The target was the RRM domain of human heterogeneous nuclear ribonucleoprotein H2.

Target sequence: FVVKVRGLPWSCSADEVMRFFSDCKIQNGTSGIRFIYTREGRPSGEAFVELESEEEVKLALKKDRETMGHRYVEVFKSNS

Starting antibody Fv, numbered sequentially along each chain: VH: EVQLVESGGGLVQPGRSLRLSCTASGFTLSDAVMDWVRQAPGKGLEWVAEIDDRDDGIHTEYAESVKGRFTISRDDSKSIVYLQMNSLRTEDTALYYCTRIDFKPNPLGTDVFMGVWGKGTTVTVSS VL: DIQMTQSPSSVSASVGDRVTITCRASQSVGSNVNWYQQKPGKAPKLLIYKASNLQSGVPSRFSGSGSGTDFTLTISSLQPEDFASYFCQQIYADPLTFGGGTKVEME

In silico complex, binder last:
């Protein structure tokens, strides 16, 4: 059960993603967060977040367009 | 050797235009995120603009104080970053630095900083 | 925009003194603060990244701490080459912003 997150700051840490999804149960904690990198090896501002269930996916999708700091973050369902 | 060398500064009247160049060497410019930062005489540092070649195209960002007047661009074949400055104002008077954003992986994400700076080029906007 | 409020704006100090510079963000930036040193007539140079990590080649007398909104740069025993200006920077969100700077001067 996976969501894709977009609009993250380049310097965003897994702990900050955990805090953004604090109402959701992320599979294996910070290990359930996989940052997406360009072919040059730098962060793209996106991540996959693995959740424990479909119910947790529904909770995570409610975070779509919420702010992290002062920027809006987009959350999509993914079948990665 | 990684180097950034700015050029194109000078004395101009308000309302005129000037184009700054930043010549990059020692790295592949198309892989890099490049910024302009300025420093008014006796003042602190102010971020001006950023250019990034992402998978979905070229992205640029600007400080509110220069938006609509300044344009950042790049010519990867010449390894040059440009800052086109239109409708110049006296408050644009500064030493302009070209800088490269560096990325350092860590276990929980990526550390980001301005790791490479040029020597700067001076722009003076005065009647 | 995230404002970075840096203090003091200047400090007079002697070689061997402990110097502390603070930086406050107008909203949380996590640990996404860098510190730069600028000597007269020179470009800024990175000292500290991610609030507390020393850049390669930076002497261990420099240290950084903080998270959230409050950050500190400390020089444990000031050396002659440390008389310079220091700037904090948040790298969390556009527009990237710097503190106003702190000039460390010889007393």
């Amino acid at each position: 059960f996976v969501v894709k997150v977009r609009g993250l700051p380049w310097s965003c840490s897994a702990d900050e993603v955990m805090r953004f999804f604090s109402d959701c149960k992320i599979q294996n904690g910070t290990s359930g967060i996989r940052f997406i990198y360009t072919r040059e090896g730098r962060p793209s501002g996106e991540a996959f977040v693995e959740l424990e269930s479909e119910e947790e996916v529904k909770l995570a999708l409610k975070k779509d367009r919420e702010t992290m700091g002062h920027r809006y973050v987009e959350v999509f369902k993914s079948n990665s | 050797e990684v180097q950034l060398v700015e050029s194109g500064g000078g004395l101009v009247q308000p309302g005129r235009s000037l184009r700054l160049s930043c010549t990059a060497s020692g790295f592949t410019l198309s892989d890099a995120v490049m910024d302009w930062v300025r420093q008014a005489p006796g003042k602190g540092l102010e971020w001006v603009a950023e250019i990034d070649d992402r998978d979905d195209g070229i992205h640029t960002e600007y400080a509110e104080s220069v938006k609509g007047r300044f344009t950042i661009s790049r010519d990867d074949s010449k390894s040059i970053v440009y800052l086109q400055m239109n409708s110049l104002r006296t408050e644009d008077t500064a030493l302009y630095y070209c800088t490269r954003i560096d990325f350092k992986p860590n276990p929980l994400g990526t550390d980001v900083f301005m790791g490479v700076w040029g020597k700067g080029t001076t722009v003076t906007v005065s009647s | 925009d995230i404002q970075m409020t840096q203090s003091p704006s200047s400090v007079s100090a002697s070689v061997g003194d402990r110097v502390t510079i603070t930086c406050r963000a107008s909203q949380s930036v996590g640990s996404n603060v860098n510190w730069y040193q600028q000597k007269p007539g020179k470009a800024p140079k990175l000292l500290i990244y991610k609030a507390s990590n020393l850049q390669s080649g930076v002497p261990s007398r420099f240290s950084g701490s903080g998270s959230g909104t409050d950050f500190t740069l400390t020089i444990s025993s000031l050396q002659p080459e440390d008389f310079a200006s220091y700037f904090c920077q948040q790298i969390y969100a556009d527009p990237l912003t710097f503190g106003g700077g702190t000039k460390v001067e010889m007393e």

All structures and binding effects here are computed predictions that would need confirming by experiment.

## Light Ile91 to Val

Light Ile91, in CDR-L3, hydrogen-bonded through its backbone to target Ser11. Shortening it to Val was a predicted loss, so the starting antibody remained the working design. The mutant could not be placed reliably on the target. A backbone bond does not explain the loss, though the Ile side chain may have helped position the loop.

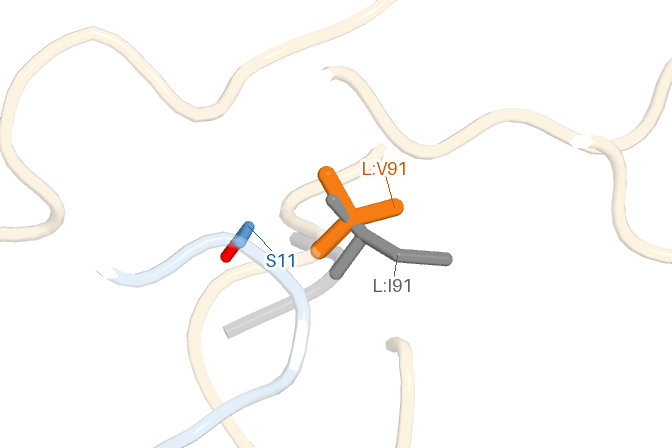
Light Ile91 to Val beside target Ser11, with the old side chain in gray, the new one in orange and the target in blue. Only one of the repeated predictions is pictured each time, with dashes for its possible hydrogen bonds; some don't hold up in repeat predictions, and the text doesn't count them.

## Light Tyr92 to Phe

Next door, light Tyr92 rested against target Pro9, Glu16, Met68 and Gly69. Substituting Phe gave a predicted gain, and this mutant became the working design. The ring kept all those contacts except Gly69, while light Asn32 now packed against target Ser11. The aromatic ring was probably the useful part, and removing its hydroxyl may have made it easier to bury beside proline and methionine.

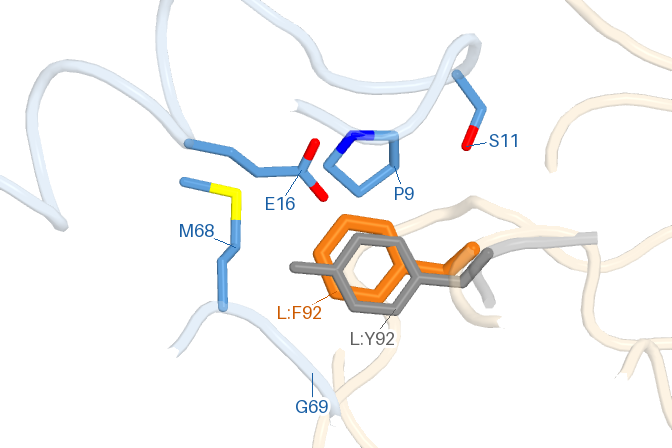
Light Tyr92 to Phe with target Pro9, Ser11, Glu16, Met68 and Gly69.

## Heavy Asp53 to Asn

In CDR-H2, the backbone of heavy Asp53 hydrogen-bonded to target Arg42. Removing its charge with Asn was predicted to be harmless but no better, and Asp stayed. Asn made the same bond, as might be expected of a main-chain contact.

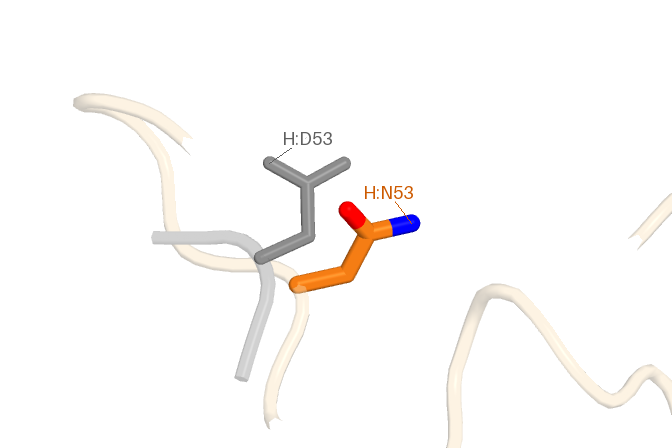
Heavy Asp53 to Asn, with no target residue close enough to draw.

## Light Ile91 to Tyr

This mutant put Tyr in place of light Ile91, whose backbone bonded to target Ser11. The predicted loss was large, and Ile was retained. No dependable binding arrangement emerged. With both smaller Val and larger Tyr faring worse, the position seemed to need a close fit in size and shape.

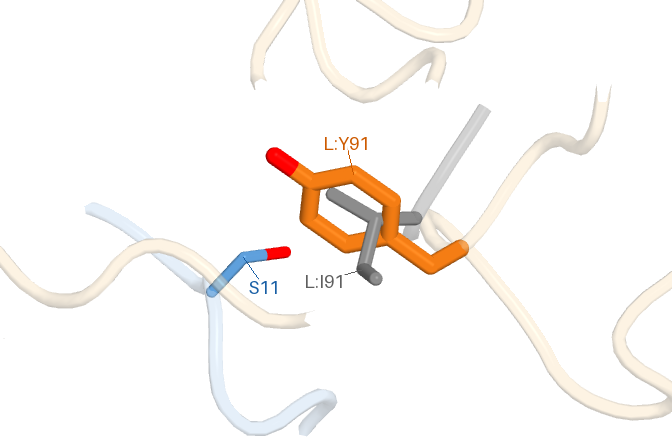
Light Ile91 to Tyr beside target Ser11.

## Light Asp94 to Asn

Light Asp94, in CDR-L3, only grazed target His70 and Arg71. Changing it to Asn left predicted binding about the same, and the substitution was not kept. Asn still brushed His70 but no longer reached Arg71, suggesting that the negative charge contributed little in this design.

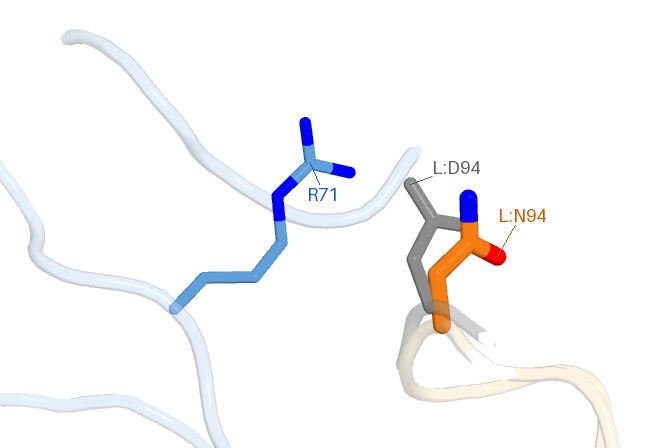
Light Asp94 to Asn near target Arg71.

## Light Ser31 to Ile

Light Ser31, in CDR-L1, made glancing contact with target Glu16. Ile here was predicted to be harmful and was dropped. It found no stable partner on the target. Light Asn32 stopped packing against target Ser11 as light Lys50 began to, and light Asp1 lost its backbone hydrogen bond to target His70. A branched hydrophobic group may have disturbed this polar edge without offering anything in return.

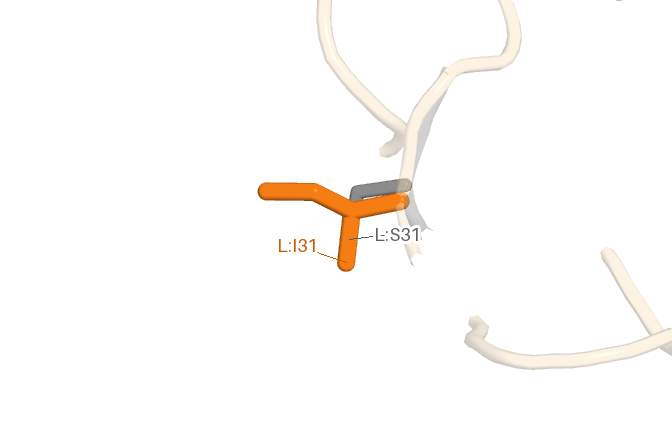
Light Ser31 to Ile, with no target residue near enough to show.

## Heavy Thr110 to Leu

In CDR-H3, heavy Thr110 sat against target Pro43. Replacing it with Leu brought a large predicted loss, so Thr stayed. The modelled complex was too uncertain to read for contacts. Leu may have been too long for the space, or the loop may have depended on threonine's hydroxyl or branching.

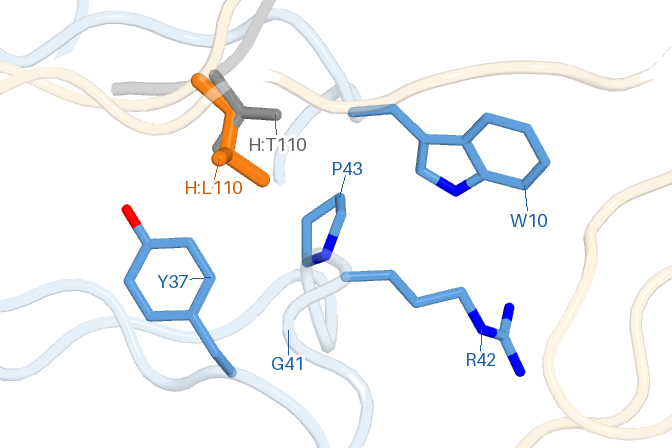
Heavy Thr110 to Leu with target Trp10, Tyr37, Gly41, Arg42 and Pro43.

## Light Asp94 to Ser

Ser was next to replace light Asp94, at the fringe of target His70 and Arg71. The predicted effect was neutral, and the working design did not change. The Ser backbone bonded to His70, and heavy Glu61 gained a salt bridge to Arg71, but light Asp1 lost its own bond to His70. These shifts may have cancelled out.

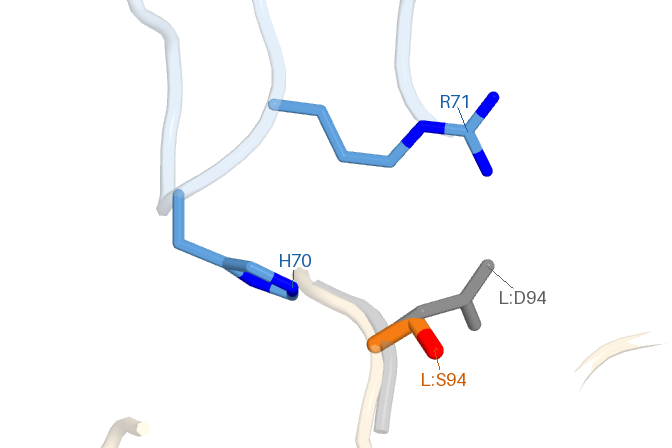
Light Asp94 to Ser near target His70 and Arg71.

## Light Asn32 to Pro

Light Asn32, in CDR-L1, hydrogen-bonded to target Ser11 and Glu16 and also packed against Ser11. Pro was predicted to be harmless, though it was not adopted. It preserved the packing but gave up the hydrogen bonds, and light Lys50 lost its bond to the Ser11 backbone. Close contact with Ser11 may therefore have mattered more than these polar bonds, which must compete with water.

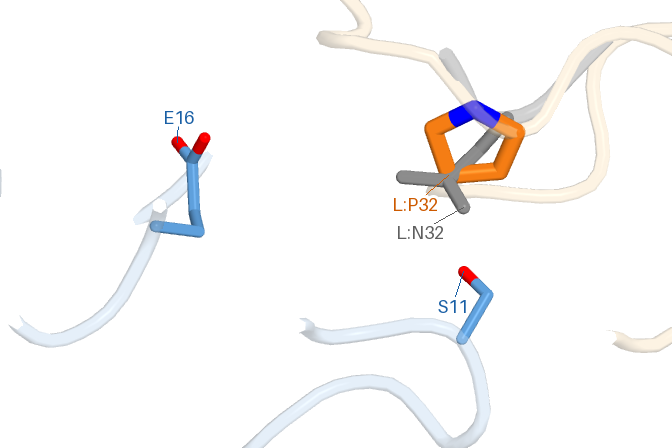
Light Asn32 to Pro with target Ser11 and Glu16.

## Light Asp94 to Tyr

This substitution exchanged light Asp94, loosely touching target His70 and Arg71, for Tyr. A predicted loss followed, and Asp remained. Tyr skimmed those residues and target Trp10 without settling against any. Since Asn and Ser were tolerated, its bulk was a likelier cause than the missing charge.

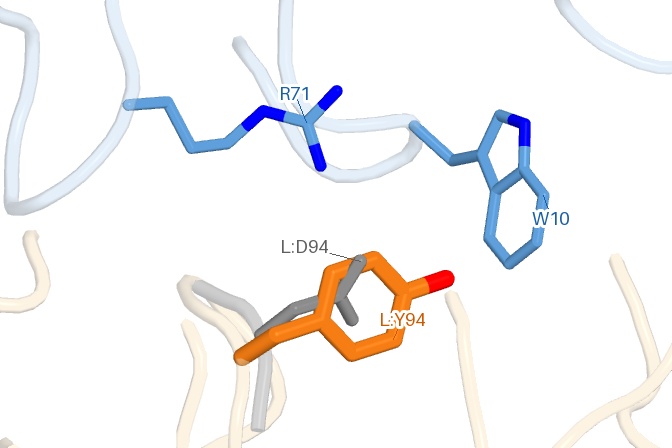
Light Asp94 to Tyr near target Trp10 and Arg71.

## Heavy Val112 to Tyr

Heavy Val112, in CDR-H3, lay against target Trp10 and Ser11. Tyr was predicted to be very harmful and was discarded. The mutant had no convincing placement on the target. Heavy Val33, Glu50, Asp52 and Phe103 already crowded around Trp10, so there was probably no room for a large ring at this position.

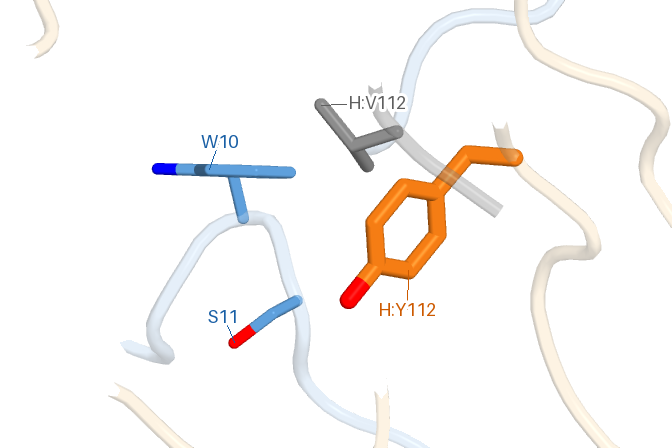
Heavy Val112 to Tyr with target Trp10 and Ser11.

## Light Ala93 to His

Light Ala93, in CDR-L3, scarcely reached target Gly69 and His70. His was predicted to be helpful and joined light Phe92 in the working design. It packed against Gly69 and hydrogen-bonded to the backbone of target His70. Elsewhere, light Phe92 gained contact with target Cys12, while heavy Asp52 lost its packing against target Trp10. The longer, polar side chain likely bridged a gap that a methyl group could not.

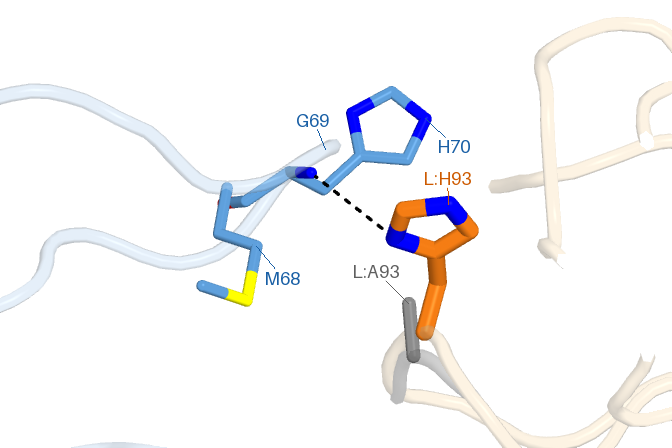
Light Ala93 to His with target Met68, Gly69 and His70.

## Heavy Asp53 to Asn, revisited

In the updated working design, heavy Asp53 only brushed target Arg42. Substituting Asn again made no appreciable predicted difference, and Asp was kept. The mutant restored the backbone hydrogen bond to Arg42, which apparently counted for little.

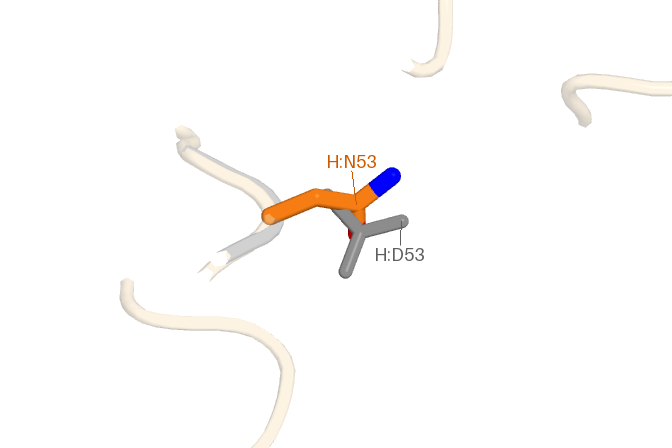
Heavy Asp53 to Asn, with no target residue within drawing distance.

## Heavy Asp31 to Glu

Heavy Asp31, in CDR-H1, pressed against target Glu40, bringing like charges close together. Lengthening it to Glu was predicted to be neutral and was not carried forward. Glu kept the packing without the close approach of charges. Either the repulsion was mild, or the cost of ordering a longer side chain may have offset the relief.

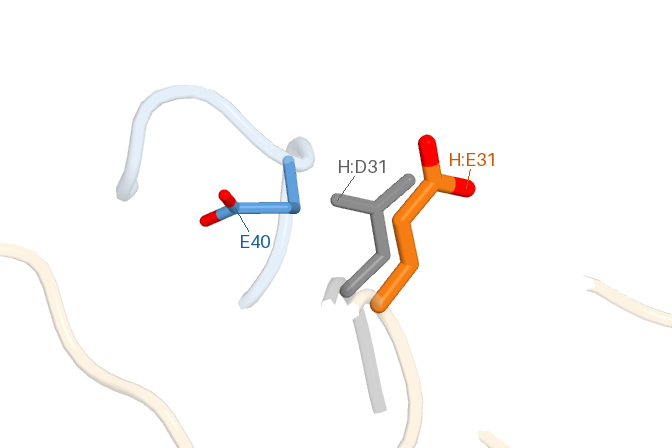
Heavy Asp31 to Glu beside target Glu40.

## Light Leu96 to Phe

Light Leu96, in CDR-L3, had no lasting contact with the target. Phe produced a predicted gain and entered the working design. Its ring reached target Trp10. Heavy Asp31 also gained a backbone hydrogen bond to target Arg42, and light His93 packed against target Pro9. Unlike Tyr at heavy position 112, this ring probably filled vacant space beside the tryptophan.

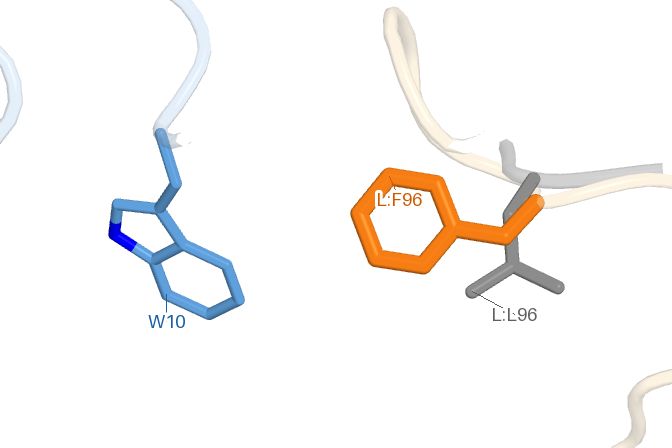
Light Leu96 to Phe beside target Trp10.

## The resulting design

The best design carried three light-chain substitutions, all in CDR-L3: Tyr92 to Phe, Ala93 to His and Leu96 to Phe. Together they gave a large predicted gain over the start, although confidence in the modelled interface was only moderate.

Final sequence: VH: EVQLVESGGGLVQPGRSLRLSCTASGFTLSDAVMDWVRQAPGKGLEWVAEIDDRDDGIHTEYAESVKGRFTISRDDSKSIVYLQMNSLRTEDTALYYCTRIDFKPNPLGTDVFMGVWGKGTTVTVSS VL: DIQMTQSPSSVSASVGDRVTITCRASQSVGSNVNWYQQKPGKAPKLLIYKASNLQSGVPSRFSGSGSGTDFTLTISSLQPEDFASYFCQQIFHDPFTFGGGTKVEME

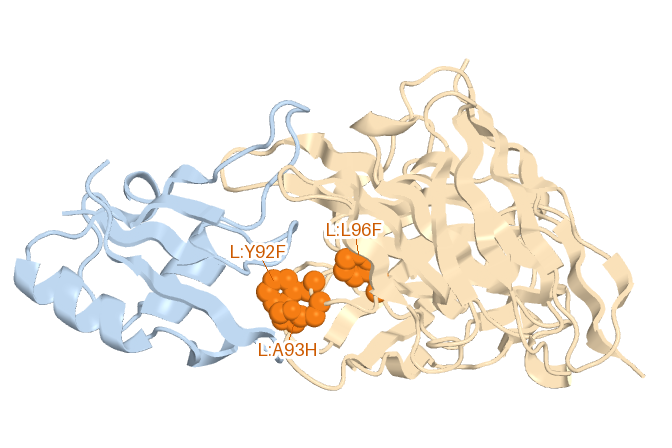
The whole final complex, with the target in pale blue, the binder in pale orange and the side chains that differ from the start as orange spheres.

## What this target wants from a binder

The predictions favored enclosing the target loop from Pro9 to Cys12, especially Trp10. In the final model, heavy Val33, Glu50, Asp52, Phe103 and Val112 surrounded that tryptophan, joined by an aromatic ring at light position 96. Heavy Asp52 also formed a salt bridge with target Arg42, and heavy Leu108 paired backbones with target Ala14, though neither position was varied.

Toward the target stretch from Met68 to Arg71, the predictions favored a nonpolar ring at light position 92 and the reach and hydrogen bonding of His at 93. Light position 94 accepted small polar residues, and light position 32 accepted Asn or Pro, both packing against target Ser11. Conservative changes at heavy Asp31 and Asp53 offered no predicted benefit.

The predictions argued against resizing light Ile91, enlarging heavy Thr110 or Val112, or placing bulky groups at light positions 31 and 94. Added size was favored where it reached a new target surface, while the compact CDR-H3 residues already in contact were best left alone.